Engineer: How does a binder grip a mostly helical surface where aromatic and aliphatic side chains lie among charged ones? It has to cover the greasy parts without stranding a charge. Our target is pre-mRNA-splicing factor SYF1-like isoform X1 from Cryptotermes secundus, possibly a single domain of it.

The target sequence: MMEDFSNEEMPRNQPSVRHWLRYIEHKKGSPKHTVNVIFERALKELPGSYKLWYSYLGLRRRQIKGRCITDPSYEDVNNAFERSLVFMHKLYPEDTEDYIEYLISIGRLDEAAMKLAFIVNKEDFMSKHGKSNHQLWSELCELISKYPDKVR

The starting minibinder, 91 residues long: DDDDEDDDEEKLKFMKLMAENMVDYAMTKGAKKDNIEEGEKKAKKMFKEFMKDISKEDKLSDEDVKELEDVFEEELEEAIKEYEEYKKKNQ

Structure prediction before any mutation:
């Protein structure tokens, strides 16, 4: 028997954090991947909810509980945690592309340029978005050229 | 009362989870390098920066700061124990 939950829809025009959490609770017997996809859909609609992020990230952490301390899944879960900081706008690790995007979004362009300049000069920096050093350098130059009075 | 709204309690719960993840992630990196001291240093650096950032955004009470520090320290102790067990199994 195949369950086709993709044909089920949340009520349109009124999805709330409470409605999403109730839906997810109903689906919690589903495979881990399925529940994660539902959380990702909810967070696409409501990216500023501490309740949704807490529930999702707690689930992701529990999904790998007990794995060997060297298991690569810990990094995968950390990537989800870092994404939450981008969407929450409030709490960002330094020296990340996501923090730079946050700073730009709130108009802190001097700080964004300084952080971007710092990471393009790192020999061991690895872009989480697959950007080359050249692409990052181009972004820095564009930022400086378009907002010269805000990027001293 | 709107149950869909985040409040200070929900923010604190999220912050505690972030502190726990910082330990898990940093200690995993240290364990992969067989250098747990580097993992501890990374965890403490990440947590210090996190506390600095949330102090700029939110006014945390001394009690909230203490709770976050306690959560971080407890998780760090557990991660050190996990590393020691890993070392014994792989010796």
């Amino acid at each position: 028997m195949m369950e086709d939950f993709s044909n089920e829809e949340m009520p349109r025009n009124q999805p709330s954090v409470r409605h999403w959490l109730r839906y997810i609770e109903h689906k919690k017997g589903s495979p881990k991947h399925t529940v994660n996809v539902i959380f990702e859909r909810a967070l696409k609609e409501l990216p500023g909810s501490y309740k949704l992020w807490y529930s999702y990230l707690g689930l992701r952490r529990r999904q790998i509980k007990g794995r060997c301390i060297t298991d690569p899944s810990y990094e995968d879960v950390n990537n989800a945690f870092e994404r939450s900081l981008v969407f929450m706008h409030k709490l960002y690790p330094e020296d990340t592309e996501d923090y730079i995007e946050y700073l730009i979004s709130i108009g802190r362009l001097d700080e964004a340029a300084m952080k971007l300049a710092f990471i393009v000069n790192k020999e061991d920096f690895m872009s989480k978005h697959g950007k080359s050093n050249h692409q990052l350098w181009s972004e820095l130059c564009e930022l400086i050229s378009k907002y010269p009075d805000k990027v001293r | 009362d709107d149950d869909d709204e985040d409040d200070d309690e929900e923010k604190l719960k999220f912050m505690k989870l972030m502190a726990e993840n910082m330990v898990d992630y940093a200690m995993t990196k240290g364990a992969k390098k067989d250098n747990i001291e580097e993992g501890e240093k990374k965890a403490k650096k990440m947590f210090k920066e996190f506390m600095k950032d949330i102090s700029k955004e939110d006014k945390l009470s001394d009690e909230d700061v203490k709770e976050l520090e306690d959560v971080f320290e407890e998780e760090l102790e557990e991660a050190i124990k996990e590393y020691e067990e890993y070392k014994k199994k792989n010796q």

Analyst: The binder mainly uses helix 1, with some help from helix 3. Every structure and outcome here reflects a computed picture of the interface rather than an experimental measurement. Each variant is compared with the reference, the best design so far.

Engineer: Binder Leu17, in helix 1, rests against target Tyr54, Leu57, Gly58, Arg61 and Phe81. What does L17H do?

Analyst: It gives a far poorer predicted binder, which cannot be placed reliably on the target. A polar imidazole probably suits this largely hydrophobic pocket badly.

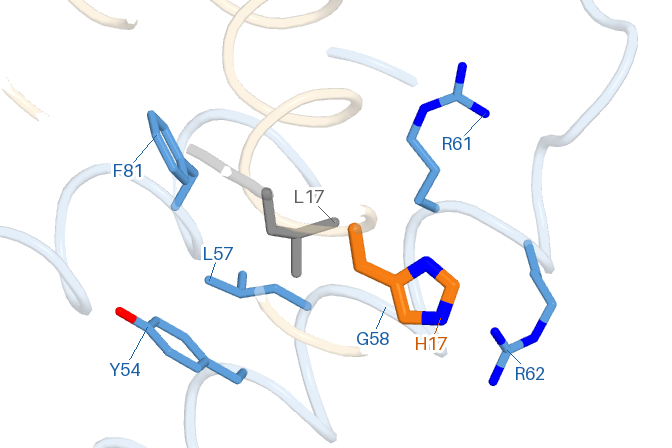
L17H among target Tyr54, Leu57, Arg61 and Phe81, with the old side chain gray, the new one orange and target residues blue. In every panel, a dashed line is a polar contact in that particular model; only those that persist from model to model count as bonds in the text.

Engineer: Farther along that helix, Tyr25 lies against target Glu75 and Asn78. How about Y25H?

Analyst: That is predicted to be deleterious. His25 touches and hydrogen-bonds to Asn78 but misses Glu75, and binder Thr28 loses its packing against target Ile69. The new bond apparently cannot replace the larger ring's coverage.

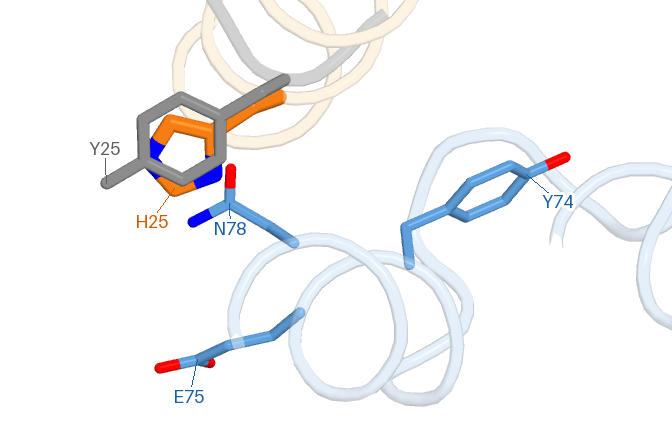
Y25H beside target Tyr74, Glu75 and Asn78.

Engineer: K11E reverses a charge in helix 1, where the lysine touches target Tyr50.

Analyst: The variant is a much poorer predicted binder. Glu11 still touches Tyr50, while binder Asp3 and Asp4 lose hydrogen bonds to the target. More negative charge may be unwelcome on this already acidic stretch, but the contacts don't clearly explain the drop.

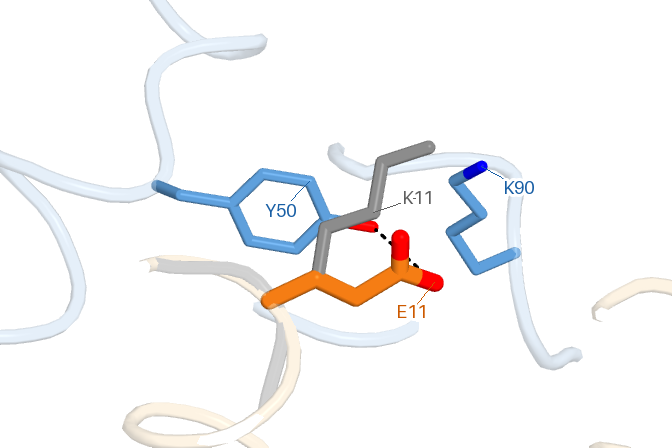
K11E with target Tyr50 and Lys90.

Engineer: Near the binder's N-terminus, Asp4 contacts target Ser16, Val17 and Arg18, hydrogen-bonding to Ser16 and the Arg18 backbone. What happens with D4P?

Analyst: It is predicted to be neutral. Pro4 only grazes target Lys51, and binder Asp3 loses its backbone hydrogen bond to that lysine. These terminal bonds therefore seem to contribute little.

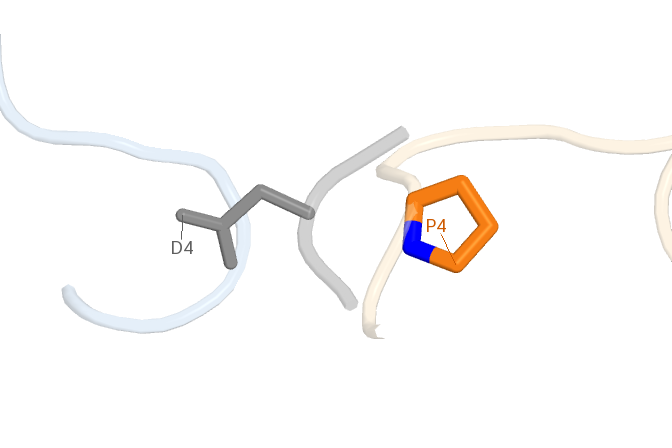
D4P, with the old binder overlaid on the new pose and no target residue close enough to draw.

Engineer: The binder's own Glu75, in helix 3, forms a salt bridge with target Arg61. And E75K?

Analyst: A poorer predicted binder results. Lys75 puts a positive charge near Arg61, and the pose shifts, with binder Asn21 now hydrogen-bonding to that arginine. Trading attraction for repulsion is the likely cost.

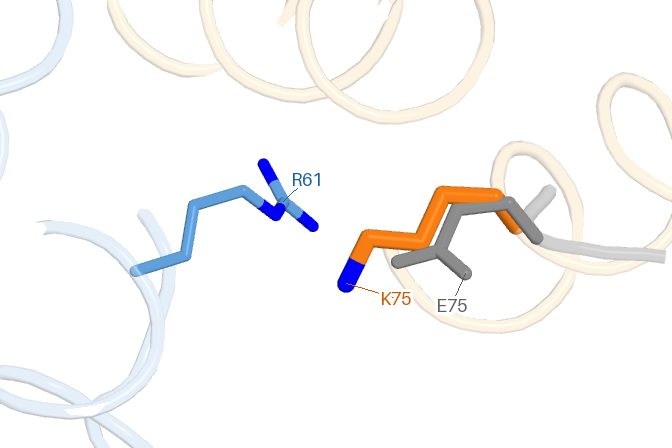
E75K near target Arg61.

Engineer: Y25N replaces the binder ring that meets target Glu75 and Asn78 with a small amide.

Analyst: This mutation is predicted to be strongly deleterious. Asn25 reaches only Asn78, and binder Asp4 lets go of target Arg18. Since histidine costs less, a ring may be valuable here.

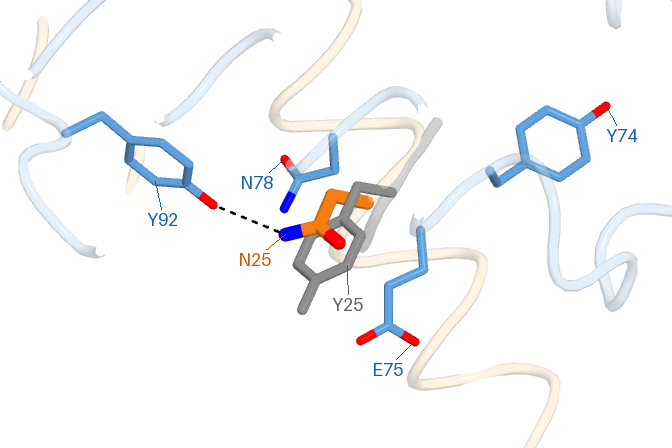
Y25N with target Tyr74, Glu75, Asn78 and Tyr92.

Engineer: In helix 1, Glu10 leans on target Lys51. What comes of E10W?

Analyst: It makes a better predicted binder and becomes the reference. Trp10 keeps Lys51 and adds target Tyr50 and Tyr54, so the broad indole plausibly helps by covering aromatic surface. The same N-terminal hydrogen bonds vanish as with K11E, which again suggests they are dispensable.

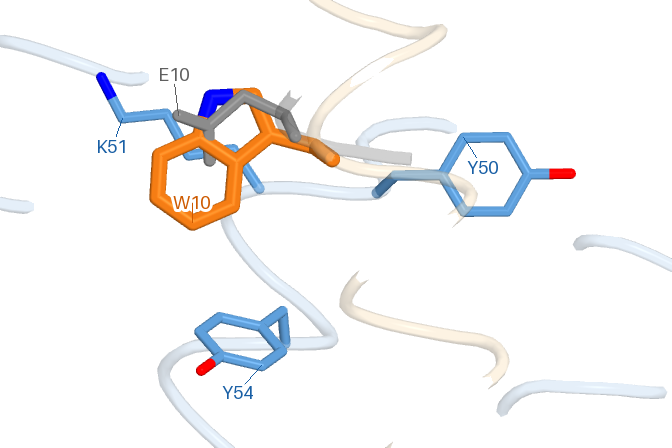
E10W with target Tyr50, Lys51 and Tyr54.

Engineer: With Trp10 in place, what about K13V? That lysine, one turn along, also touches target Tyr54.

Analyst: The result is a far poorer predicted binder. Val13 makes no consistent target contact and the pose moves. Despite some new contacts, binder Leu17 loses target Arg61 and Phe81, and binder Phe14 loses target Ser84. Valine is probably too short to reach Tyr54, and its branching is less suited to a helix.

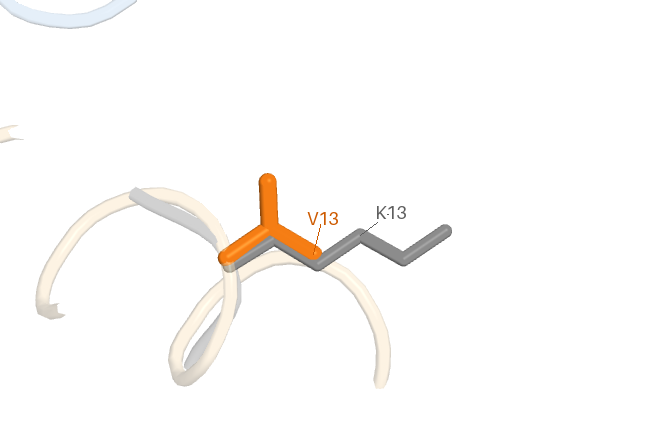
K13V, with the old binder superimposed on the new pose and no target residue near enough to show.

Engineer: Thr28, in helix 1, touches target Ile69, Thr70 and Tyr74 and hydrogen-bonds to the Ile69 backbone. T28S removes its methyl group.

Analyst: That is predicted to be beneficial, so the reference now carries both Trp10 and Ser28. Serine keeps the hydrogen bond and the Tyr74 contact but gives up packing against Ile69 and Thr70. Perhaps the methyl crowds this target loop, though the contacts alone don't explain the gain.

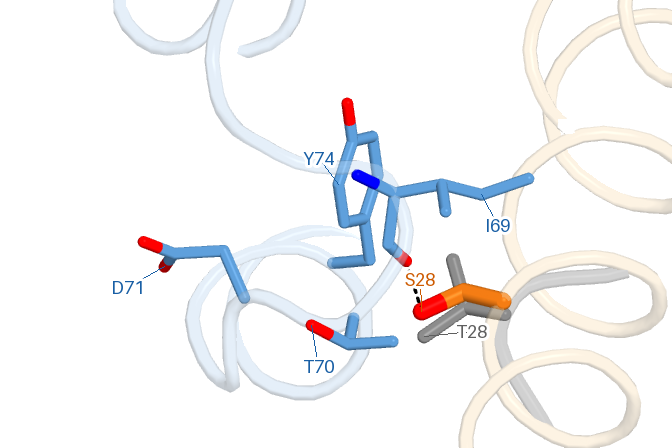
T28S beside target Ile69, Thr70, Asp71 and Tyr74.

Engineer: One turn on, binder Ala31 touches target Ile69. How does A31M fare?

Analyst: It is predicted to be highly deleterious. Met31 reaches both Ile69 and Thr70, and other contacts appear, but binder Tyr86 loses Ile69 and binder Trp10 loses target Tyr50. The longer side chain may disturb the existing fit.

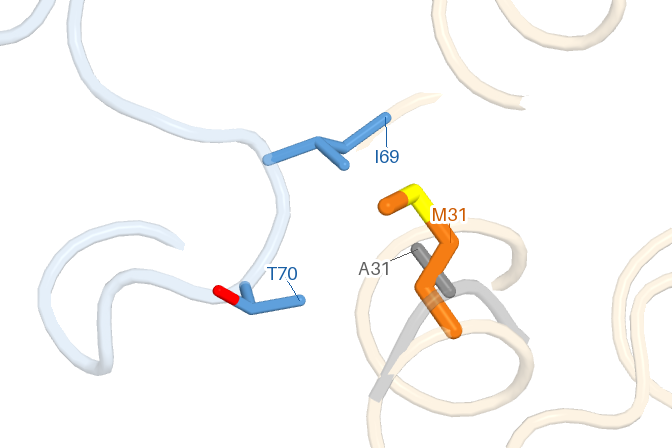
A31M with target Ile69 and Thr70.

Engineer: Binder Ser28 bonds to the target's Ile69 backbone and touches Tyr74. What does S28N change?

Analyst: Predicted binding is about the same, so serine stays. Asn28 keeps those contacts and also bonds to the target's Asp71 backbone, while binder Lys29 gains a salt bridge to target Glu75. The added polar pairings may merely repay the cost of displacing water.

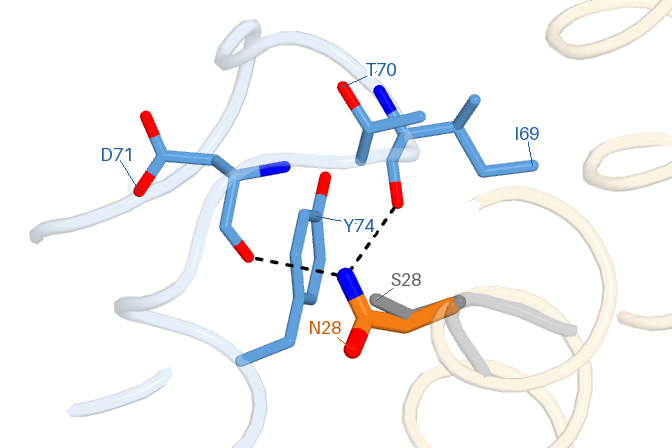
S28N near target Ile69, Thr70, Asp71 and Tyr74, with the old binder overlaid on the new pose.

Engineer: Glu84, in helix 3, has no lasting contact with the target. And E84L?

Analyst: The prediction is neutral. Leu84 doesn't engage the target either, presumably because it lies outside the interface.

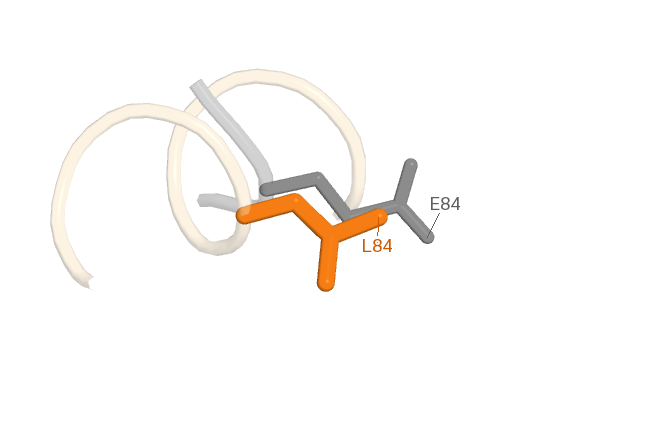
E84L, with no target residue close enough to draw.

Engineer: D24E lengthens a helix 1 acid that pairs with target Arg61 and touches Tyr74.

Analyst: It is neither a better nor a poorer predicted binder, and Asp24 stays. Glu24 preserves both interactions, suggesting that either length can present the charge.

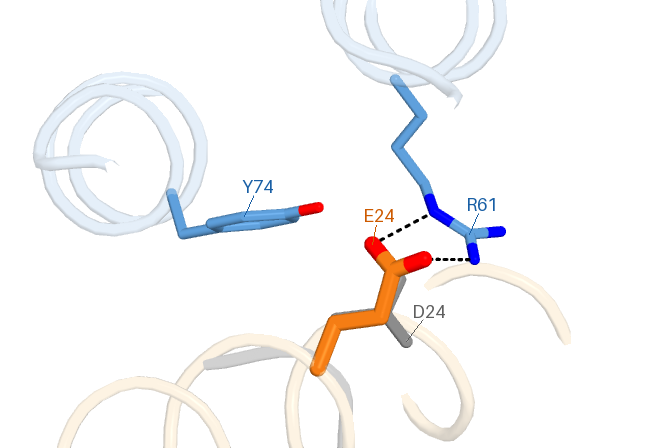
D24E with target Arg61 and Tyr74.

Engineer: In the same helix, Asn21 hydrogen-bonds to target Asn78 and sits against Phe81. What about N21H?

Analyst: This one is a poorer predicted binder. His21 keeps both interactions and adds packing against target Val77 and Asn78, while binder Tyr25 gains a hydrogen bond to target Glu75. The contacts leave the decline unexplained.

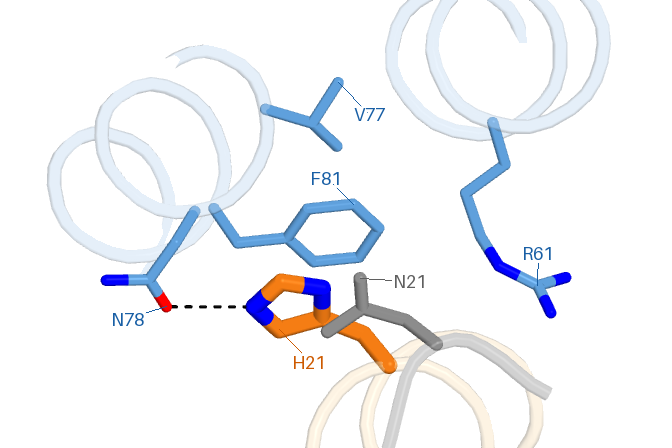
N21H among target Arg61, Val77, Asn78 and Phe81.

Engineer: Y25K puts a long, charged chain where binder Tyr25 meets target Glu75 and Asn78.

Analyst: It is predicted to be strongly deleterious. Lys25 touches only Asn78 and forms no salt bridge with Glu75. A flexible chain seems a poor substitute for a flat ring.

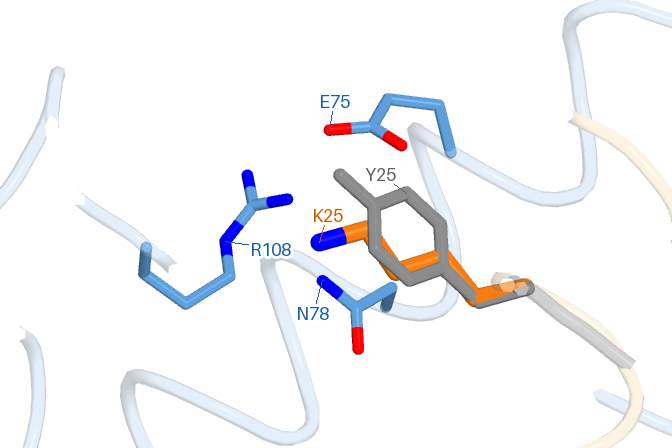
Y25K near target Glu75, Asn78 and Arg108, with the old binder superimposed on the new pose.

Engineer: Which design comes out best overall?

Analyst: The one carrying E10W and T28S. It is a far better predicted binder than the start, and its interface is modelled with confidence.

Its sequence: DDDDEDDDEWKLKFMKLMAENMVDYAMSKGAKKDNIEEGEKKAKKMFKEFMKDISKEDKLSDEDVKELEDVFEEELEEAIKEYEEYKKKNQ

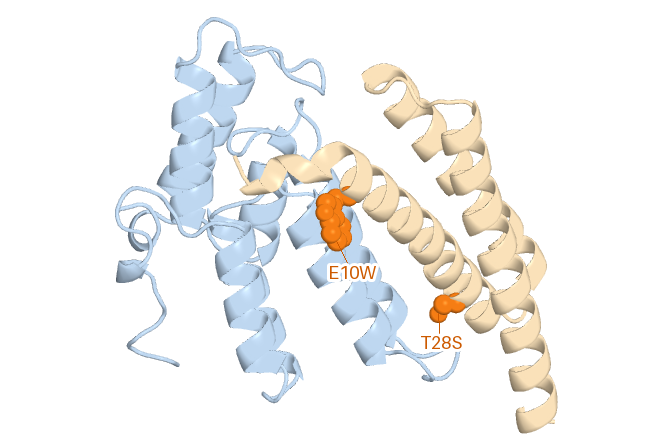
The final complex, with the target pale blue, the binder pale orange and the side chains changed by E10W and T28S as orange spheres.

Engineer: So what does this target want from a binder?

Analyst: The predictions favor a hydrophobic face on helix 1: a broad aromatic at position 10 over target Tyr50 and Tyr54, and leucine at 17 between target Tyr54 and Phe81. Binder Phe14 and Met18 extend that face, though no variant tests them. Alongside, the favored binder residues are lysines at 11 and 13, asparagine at 21 and tyrosine at 25.

Around target Arg61, the best design keeps acids at binder positions 20, 24 and 75, with either acid serving at 24. By the target's Ile69 loop, the predictions favor a small hydrogen-bonding residue at 28, serine or asparagine, and alanine at 31.

They argue against a polar ring at 17, charge reversal at 11 or 75, a short branched residue at 13, bulk at 21 or 31, and giving up the tyrosine at 25. Extra contacts alone do not ensure a better predicted binder.